The binder covered a largely helical surface of a bacterial KilA-N domain-containing protein, where a hydrophobic patch of phenylalanine, valine and leucine lay among acidic side chains. A minibinder of 94 residues, it met this surface with its third and fourth helices and the loop between them. All structures and binding effects described here were computed, and none was tested by experiment.

Target sequence: MPNSVMIVQGVEVKVTARDGEDYISLTDMCKAFGDSDQLIKSWLQNKNTIEFLQVWEELNNPNFNLVELHQIKNNIGLNRFVMSVKKWTATGAIGLVAKAGRYGSGTYAHKDIALEFGSWLSPEFKLYQTVP

Starting binder sequence: SLAAFERISKAMEDDLIRLGRSRGGITIEGLERIRKKYAKSPEMRLQAAKLQRMINILEENGNSSQETKRQLVLAMRRALRRDLRRARRRAAAA

Here is the predicted structure of the unmutated complex.
Amino acid sequence: MPNSVMIVQGVEVKVTARDGEDYISLTDMCKAFGDSDQLIKSWLQNKNTIEFLQVWEELNNPNFNLVELHQIKNNIGLNRFVMSVKKWTATGAIGLVAKAGRYGSGTYAHKDIALEFGSWLSPEFKLYQTVP
Amino acid sequence: SLAAFERISKAMEDDLIRLGRSRGGITIEGLERIRKKYAKSPEMRLQAAKLQRMINILEENGNSSQETKRQLVLAMRRALRRDLRRARRRAAAA
């Protein structure tokens, strides 16, 4: 099935499916708020964000590499914390995906993670918090 | 069996809903209370292990906000529902 689009606070946000789960373009969610690269980088610097992502991967990804994550955290802590989508995905994480190509490039996140991202972008940005 | 998994999933979701409604907010103590209950039951060992992993991460980070804890509990509820859907599809295909 082709990618779909949802409207979030007046912005078109691309949605794609992976393993039967919806993945939502964080890049598109940023359009109403500012530069997507800067916003996503700032979100990943937040300790609460990394905590959420880590638990999510533990719940959903048997291949998530905790040793690699701890090594990244230790190296960053020696100077300053600079997490990135690339560093995060190097742990084997599946909740964030960098998508390349002519159709819908950008950073995508599993629906659960996109809901958390939306809350971070704007306290007034409430996606429905119900479990389907 | 599917029936046992459905019962376990419902019991865990009910406990997580109750935890999210607690007056003192979501706490490591509240999560630990649920985990200990599940650890007494062999059929809930996997659920106890999932709660233990969340507790370990929260303890490592130390200062998680109530909003972060709320989002984590919601994500755990969503994961339970996904696992149940997959189990039902597998049973229907057999």

Each step applied one or two edits to the working design, meaning the best binder up to that point, and was judged against it.

## Step 1: R78Y

R78, on the binder's fourth helix, lay against target D112 and formed a salt bridge with it. With tyrosine in its place, predicted affinity fell sharply. The variant had no reliable bound pose, so the cause could not be pinned on either the missing charge or the fit of the ring.

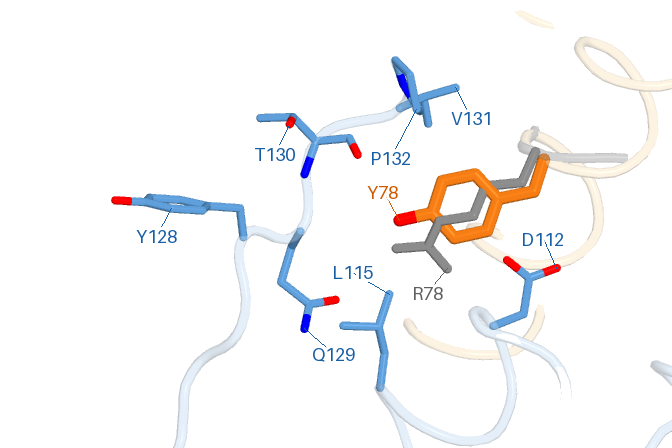
R78Y laid onto the earlier pose near target D112, Q129 and V131, with the old side chain gray, the new one orange and target residues blue. In every panel, a dashed line is a polar contact in that particular model; the discussion ignores those that don't recur across predictions.

## Step 2: I57W and A79Y

On the binder's third helix, I57 rested on target Q54, V55 and E58, while A79 on the fourth only grazed target N60. Making both aromatic brought a large fall in predicted affinity. No convincing complex emerged. The added bulk may have kept the helices from seating, though this step could not separate the two edits.

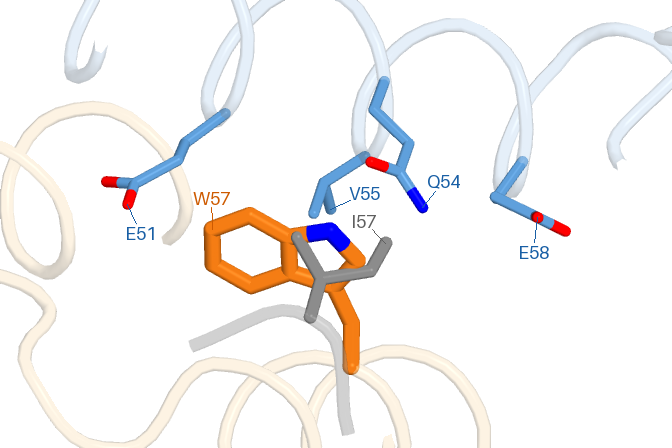
I57W beside target E51, Q54, V55 and E58.

## Step 3: R82Y and R85Y

Two arginines on the binder's fourth helix became tyrosines. R82 had formed salt bridges with target E21 and D112 and a hydrogen bond with target N60, and R85 had just reached target E21. Predicted affinity fell, and the binder's placement became uncertain. Removing two positive charges beside acidic residues was a plausible cause.

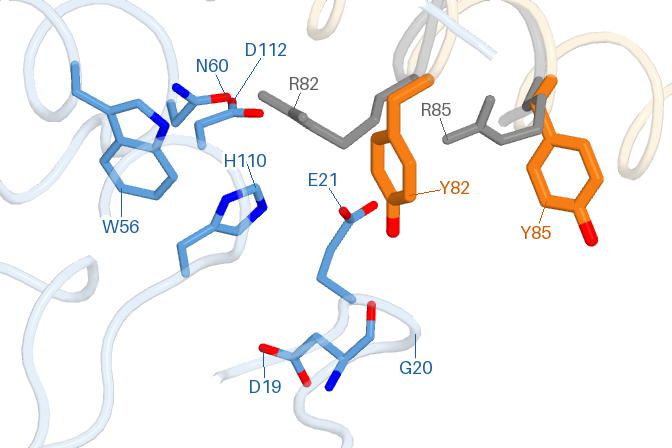
R82Y and R85Y laid onto the earlier pose near target E21, N60 and D112.

## Step 4: S64H

In the binder's connecting loop, S64 was hydrogen-bonded to target E51. Histidine at this position lowered predicted affinity steeply and left no dependable pose. Perhaps the loop could not accommodate a ring in place of the small serine, but there were no contacts to confirm this.

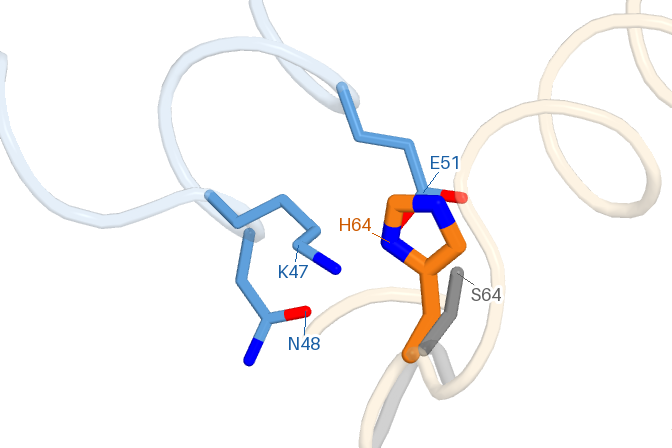
S64H laid onto the earlier pose near target K47, N48 and E51.

## Step 5: M54Y and S65H

These edits replaced M54 on the binder's third helix, which sat against target V55, and S65 in the loop, which brushed target N48. Predicted affinity fell a long way. Without a trustworthy pose, crowding by one or both new rings remained only a guess.

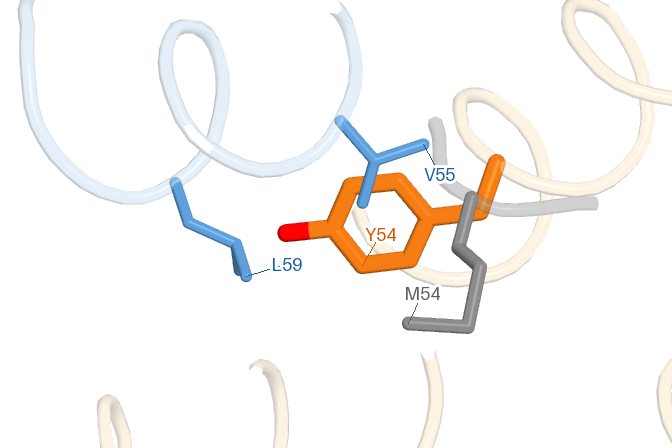
M54Y beside target V55 and L59.

## Step 6: T68V and L72Y

Early in the binder's fourth helix, T68 touched target N48 and L72 covered target F52 and V55. Changing them to valine and tyrosine caused a large drop in predicted affinity. The variant could not be placed with confidence, and neither edit could be blamed alone. The starting sequence remained the working design.

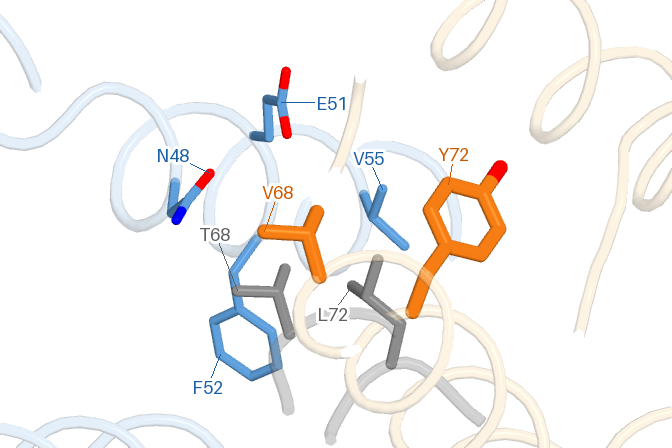
T68V and L72Y with target N48, E51, F52 and V55.

## Step 7: Q71K

Q71, on the binder's fourth helix, lay against target F52 and E116 and hydrogen-bonded to target Q129. With lysine there, predicted affinity rose sharply, and the edit entered the working design.

K71 kept both packing contacts and traded the hydrogen bond for a salt bridge with target E116. Lysine probably suited the site because its methylene chain could lie along the phenylalanine while its charged tip met the carboxylate. Elsewhere, binder K50 gained a hydrogen bond to the backbone of target L59, and binder R53 came against target E58. Binder T68 and R77 lost their respective contacts with target N48 and V131.

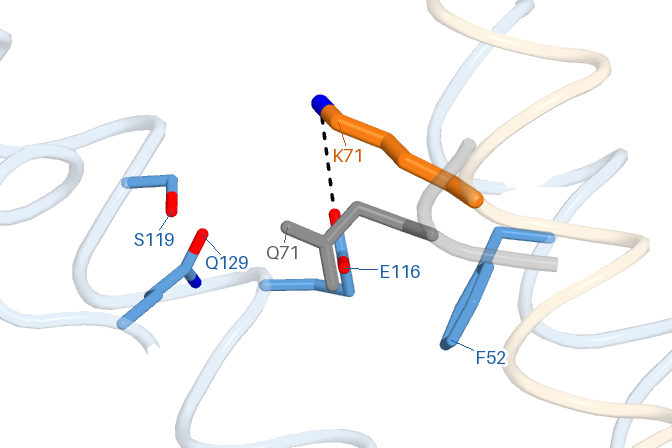
Q71K among target F52, E116 and Q129.

## Step 8: A75L

One turn along the same binder helix, A75 made only glancing contact with target F52 and L59. Leucine raised predicted affinity and was carried forward. It reached target F52, V55, W56 and D112, which suggested that it filled space over the hydrophobic patch that a methyl group had left open, burying more nonpolar surface.

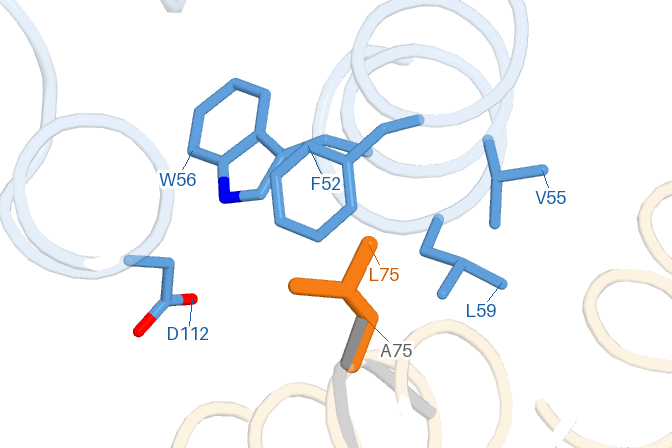
A75L with target F52, V55, W56, L59 and D112.

## Step 9: L72Y and M76F

Binder L72 now contacted target E51, F52 and V55, and M76, a turn further along, rested on target L59. When they became tyrosine and phenylalanine, predicted affinity rose, and both edits were kept.

Y72 retained the leucine's contacts and added a hydrogen bond to target E51, while F76 stayed on target L59. Binder I57 also picked up target E51, whereas binder S64 lost its hydrogen bond to that residue and binder M54 eased off target V55. The rings may have covered the patch more fully, but the gain belonged to the pair. L72Y had also been part of the loss in step 6, so its effect apparently depended on the surrounding sequence, or T68V had done the damage there.

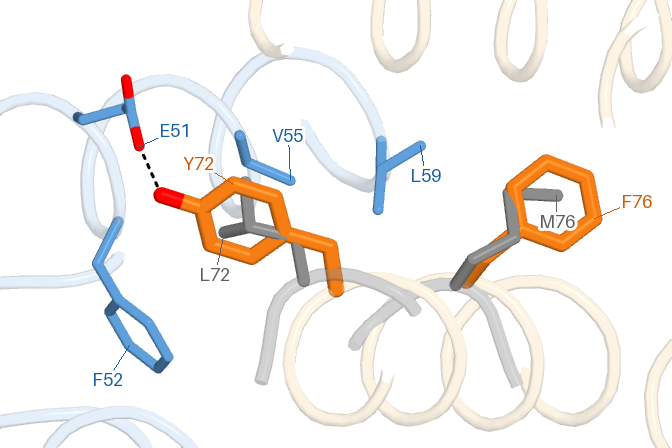
L72Y and M76F beside target E51, F52, V55 and L59.

## Step 10: N63L

N63, in the binder's loop, had no consistent contact with the target. Leucine left predicted affinity about the same and was not adopted. It reached target E51, but that glutamate lost its hydrogen bonds with binder N61 and Y72 and its contact with binder I57. The gain and losses may have cancelled.

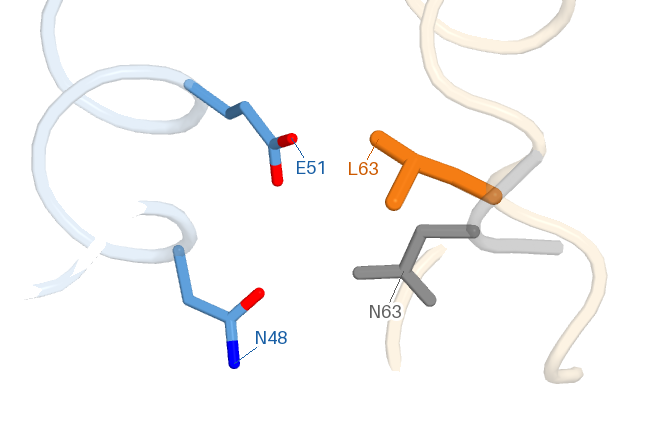
N63L near target N48 and E51.

## Step 11: K50F

K50, on the binder's third helix, lay against target L59 and hydrogen-bonded to its backbone. Replacing it with phenylalanine sent predicted affinity far down. The ring still touched that leucine but could not donate the hydrogen bond, and binder I57 lost contact with target Q54. The site seemed to favor a flexible chain with a polar tip over hydrophobic contact alone.

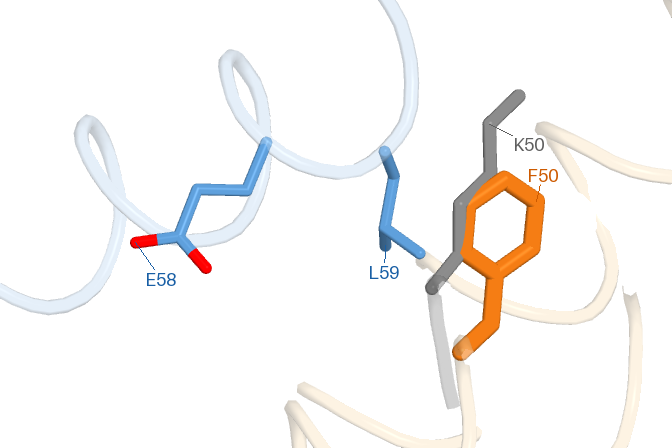
K50F beside target E58 and L59.

## Step 12: R81G

In the working design, R81 on the fourth helix only skimmed target P132. Predicted affinity held steady when it became glycine, and the arginine was retained. G81 made no lasting contact, so this peripheral side chain had probably contributed little.

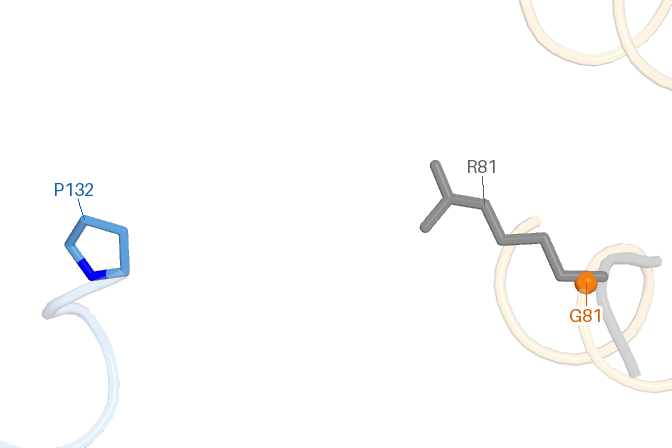
R81G near target P132.

## Step 13: N61G

Near the end of the binder's third helix, N61 sat against target E51 and hydrogen-bonded to it. Glycine made no appreciable difference to predicted affinity, and the working design stood. Only a faint contact with the glutamate survived, suggesting that the hydrogen bond was dispensable, perhaps because water could replace it.

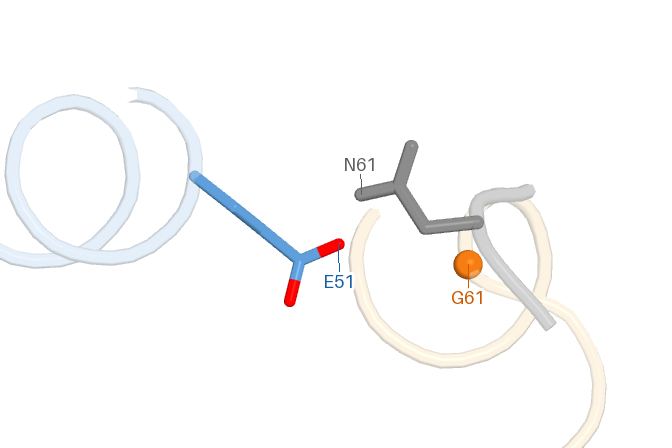
N61G beside target E51.

## Step 14: N61S

The same binder asparagine, with its packing and hydrogen bond to target E51, was next changed to serine. Predicted affinity was essentially unchanged, so N61 stayed. Serine preserved the hydrogen bond without the packing. Since it fared much like glycine, neither interaction appeared to count for much.

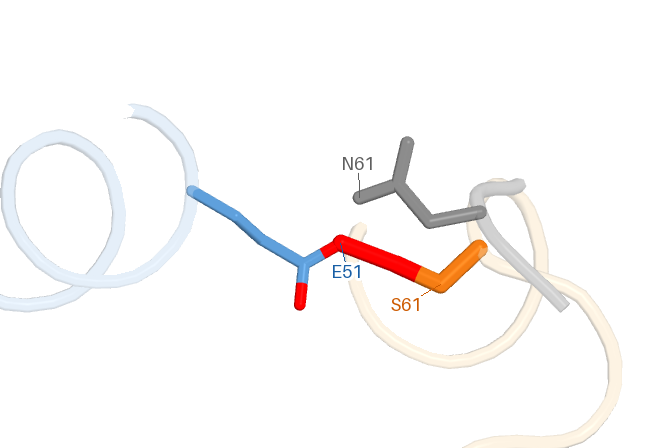
N61S beside target E51.

## Step 15: R82L

Binder R82 bridged the charges of target E21 and D112 and hydrogen-bonded to target N60. On its replacement by leucine, predicted affinity fell. L82 still lay against target E21, but the polar interactions were gone. In keeping with step 3, this acidic corner seemed to need the arginine's charged, hydrogen-bonding head.

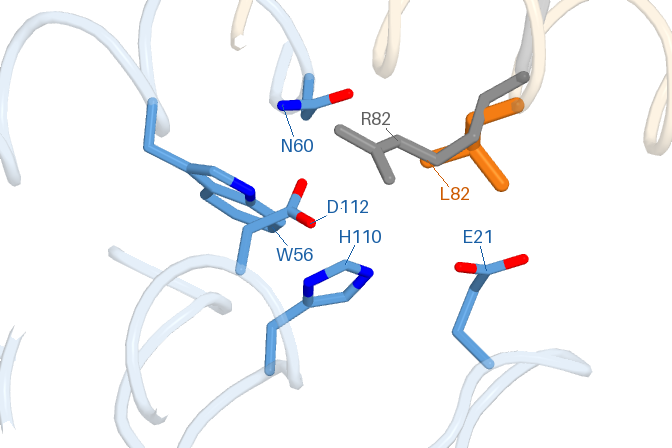
R82L among target E21, N60 and D112.

## Step 16: I57W

Binder I57, now touching target E51, Q54, V55 and E58, became tryptophan with no accompanying edit. The result was a fall in predicted affinity. W57 packed against the first three and hydrogen-bonded to target E58, but its neighbors suffered: binder R53 lost its packing on target E58, and binder N61 let go of target E51. The indole was probably too large for the third helix to sit as before, which could also have contributed in step 2.

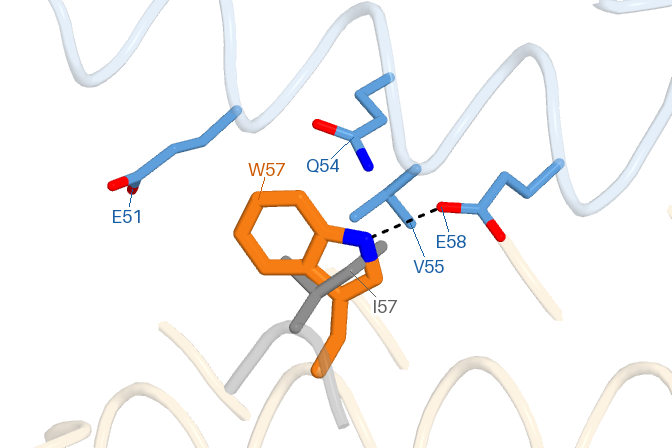
I57W with target E51, Q54, V55 and E58.

## Step 17: M54F

Binder M54 was by now in only slight contact with target V55. Phenylalanine there lowered predicted affinity. The ring scarcely reached target L59, while binder R53 lost its packing on target E58 and binder I57 came away from target E51 and Q54. As may have happened with tyrosine in step 5, a rigid ring seemed to displace the helix for little in return.

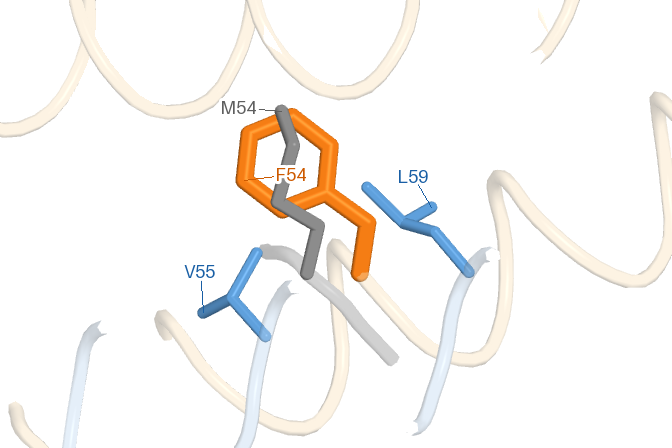
M54F near target V55 and L59.

## Step 18: R53K

R53, on the binder's third helix, lay along target E58 and formed a salt bridge with it. Predicted affinity hardly moved with lysine, and the edit was not taken up. K53 kept the packing without the salt bridge, so a positive charge nearby may have been sufficient.

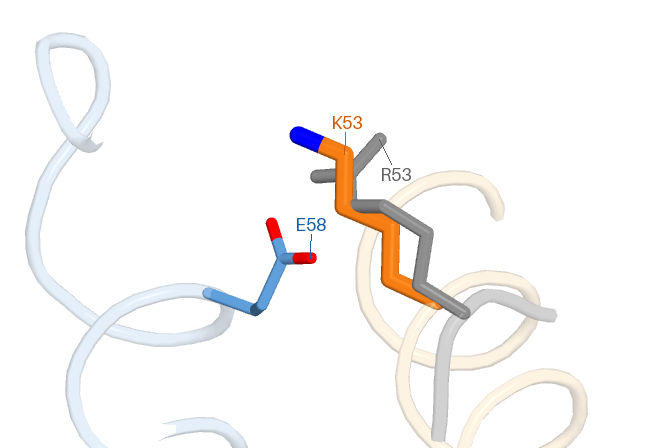
R53K beside target E58.

## Step 19: R78W

Binder R78, salt-bridged to target D112 and resting on target V131, became tryptophan. Predicted affinity stayed about level, leaving the working design as it was. W78 packed against target D112, possibly making up for the lost ion pair. Charge was thus not essential here, and the contacts did not explain why tyrosine had cost so much in step 1, although that edit was made in a design with weaker predicted binding.

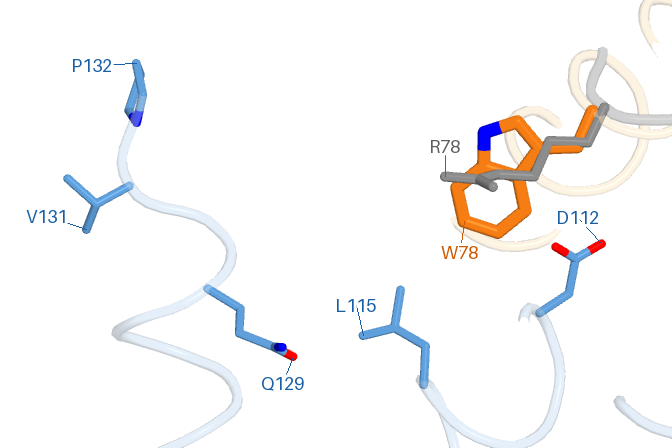
R78W with target D112, L115, Q129 and V131.

## The resulting design

The best design combined Q71K, L72Y, A75L and M76F, all on the fourth helix. Its predicted affinity was far above that of the start, and its interface was modelled with confidence.

Final binder sequence: SLAAFERISKAMEDDLIRLGRSRGGITIEGLERIRKKYAKSPEMRLQAAKLQRMINILEENGNSSQETKRKYVLLFRRALRRDLRRARRRAAAA

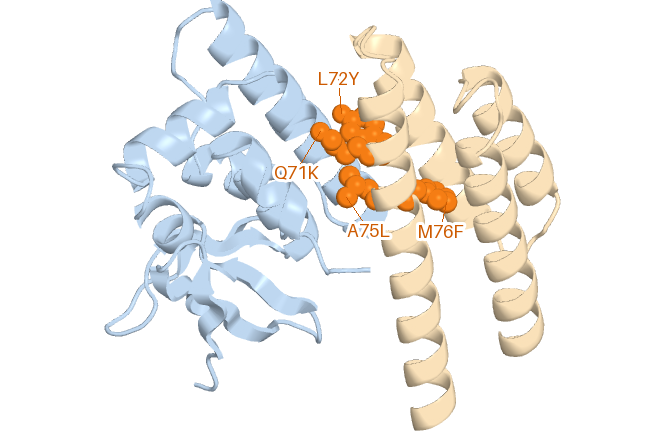
The whole final complex, with the target pale blue, the binder pale orange and side chains that differ from the start as orange spheres.

The predictions favored a binder that filled the hydrophobic patch of target F52, V55, W56 and L59 and met the surrounding acids with positive charge. On the fourth helix, that meant lysine at 71 for target E116, leucine at 75 over the patch, tyrosine and phenylalanine together at 72 and 76, and arginine at 82 for target E21, N60 and D112. On the third helix, they favored lysine at 50 to reach the backbone of target L59, with the nonaromatic methionine and isoleucine at 54 and 57.

Binder positions 53, 61, 63 and 81 tolerated the edits tried, while 78 gave mixed results and was safest as arginine. The changes to avoid, on these predictions, were aromatic rings at binder positions 50, 54 and 57, histidine at 64, and loss of the arginine at 82.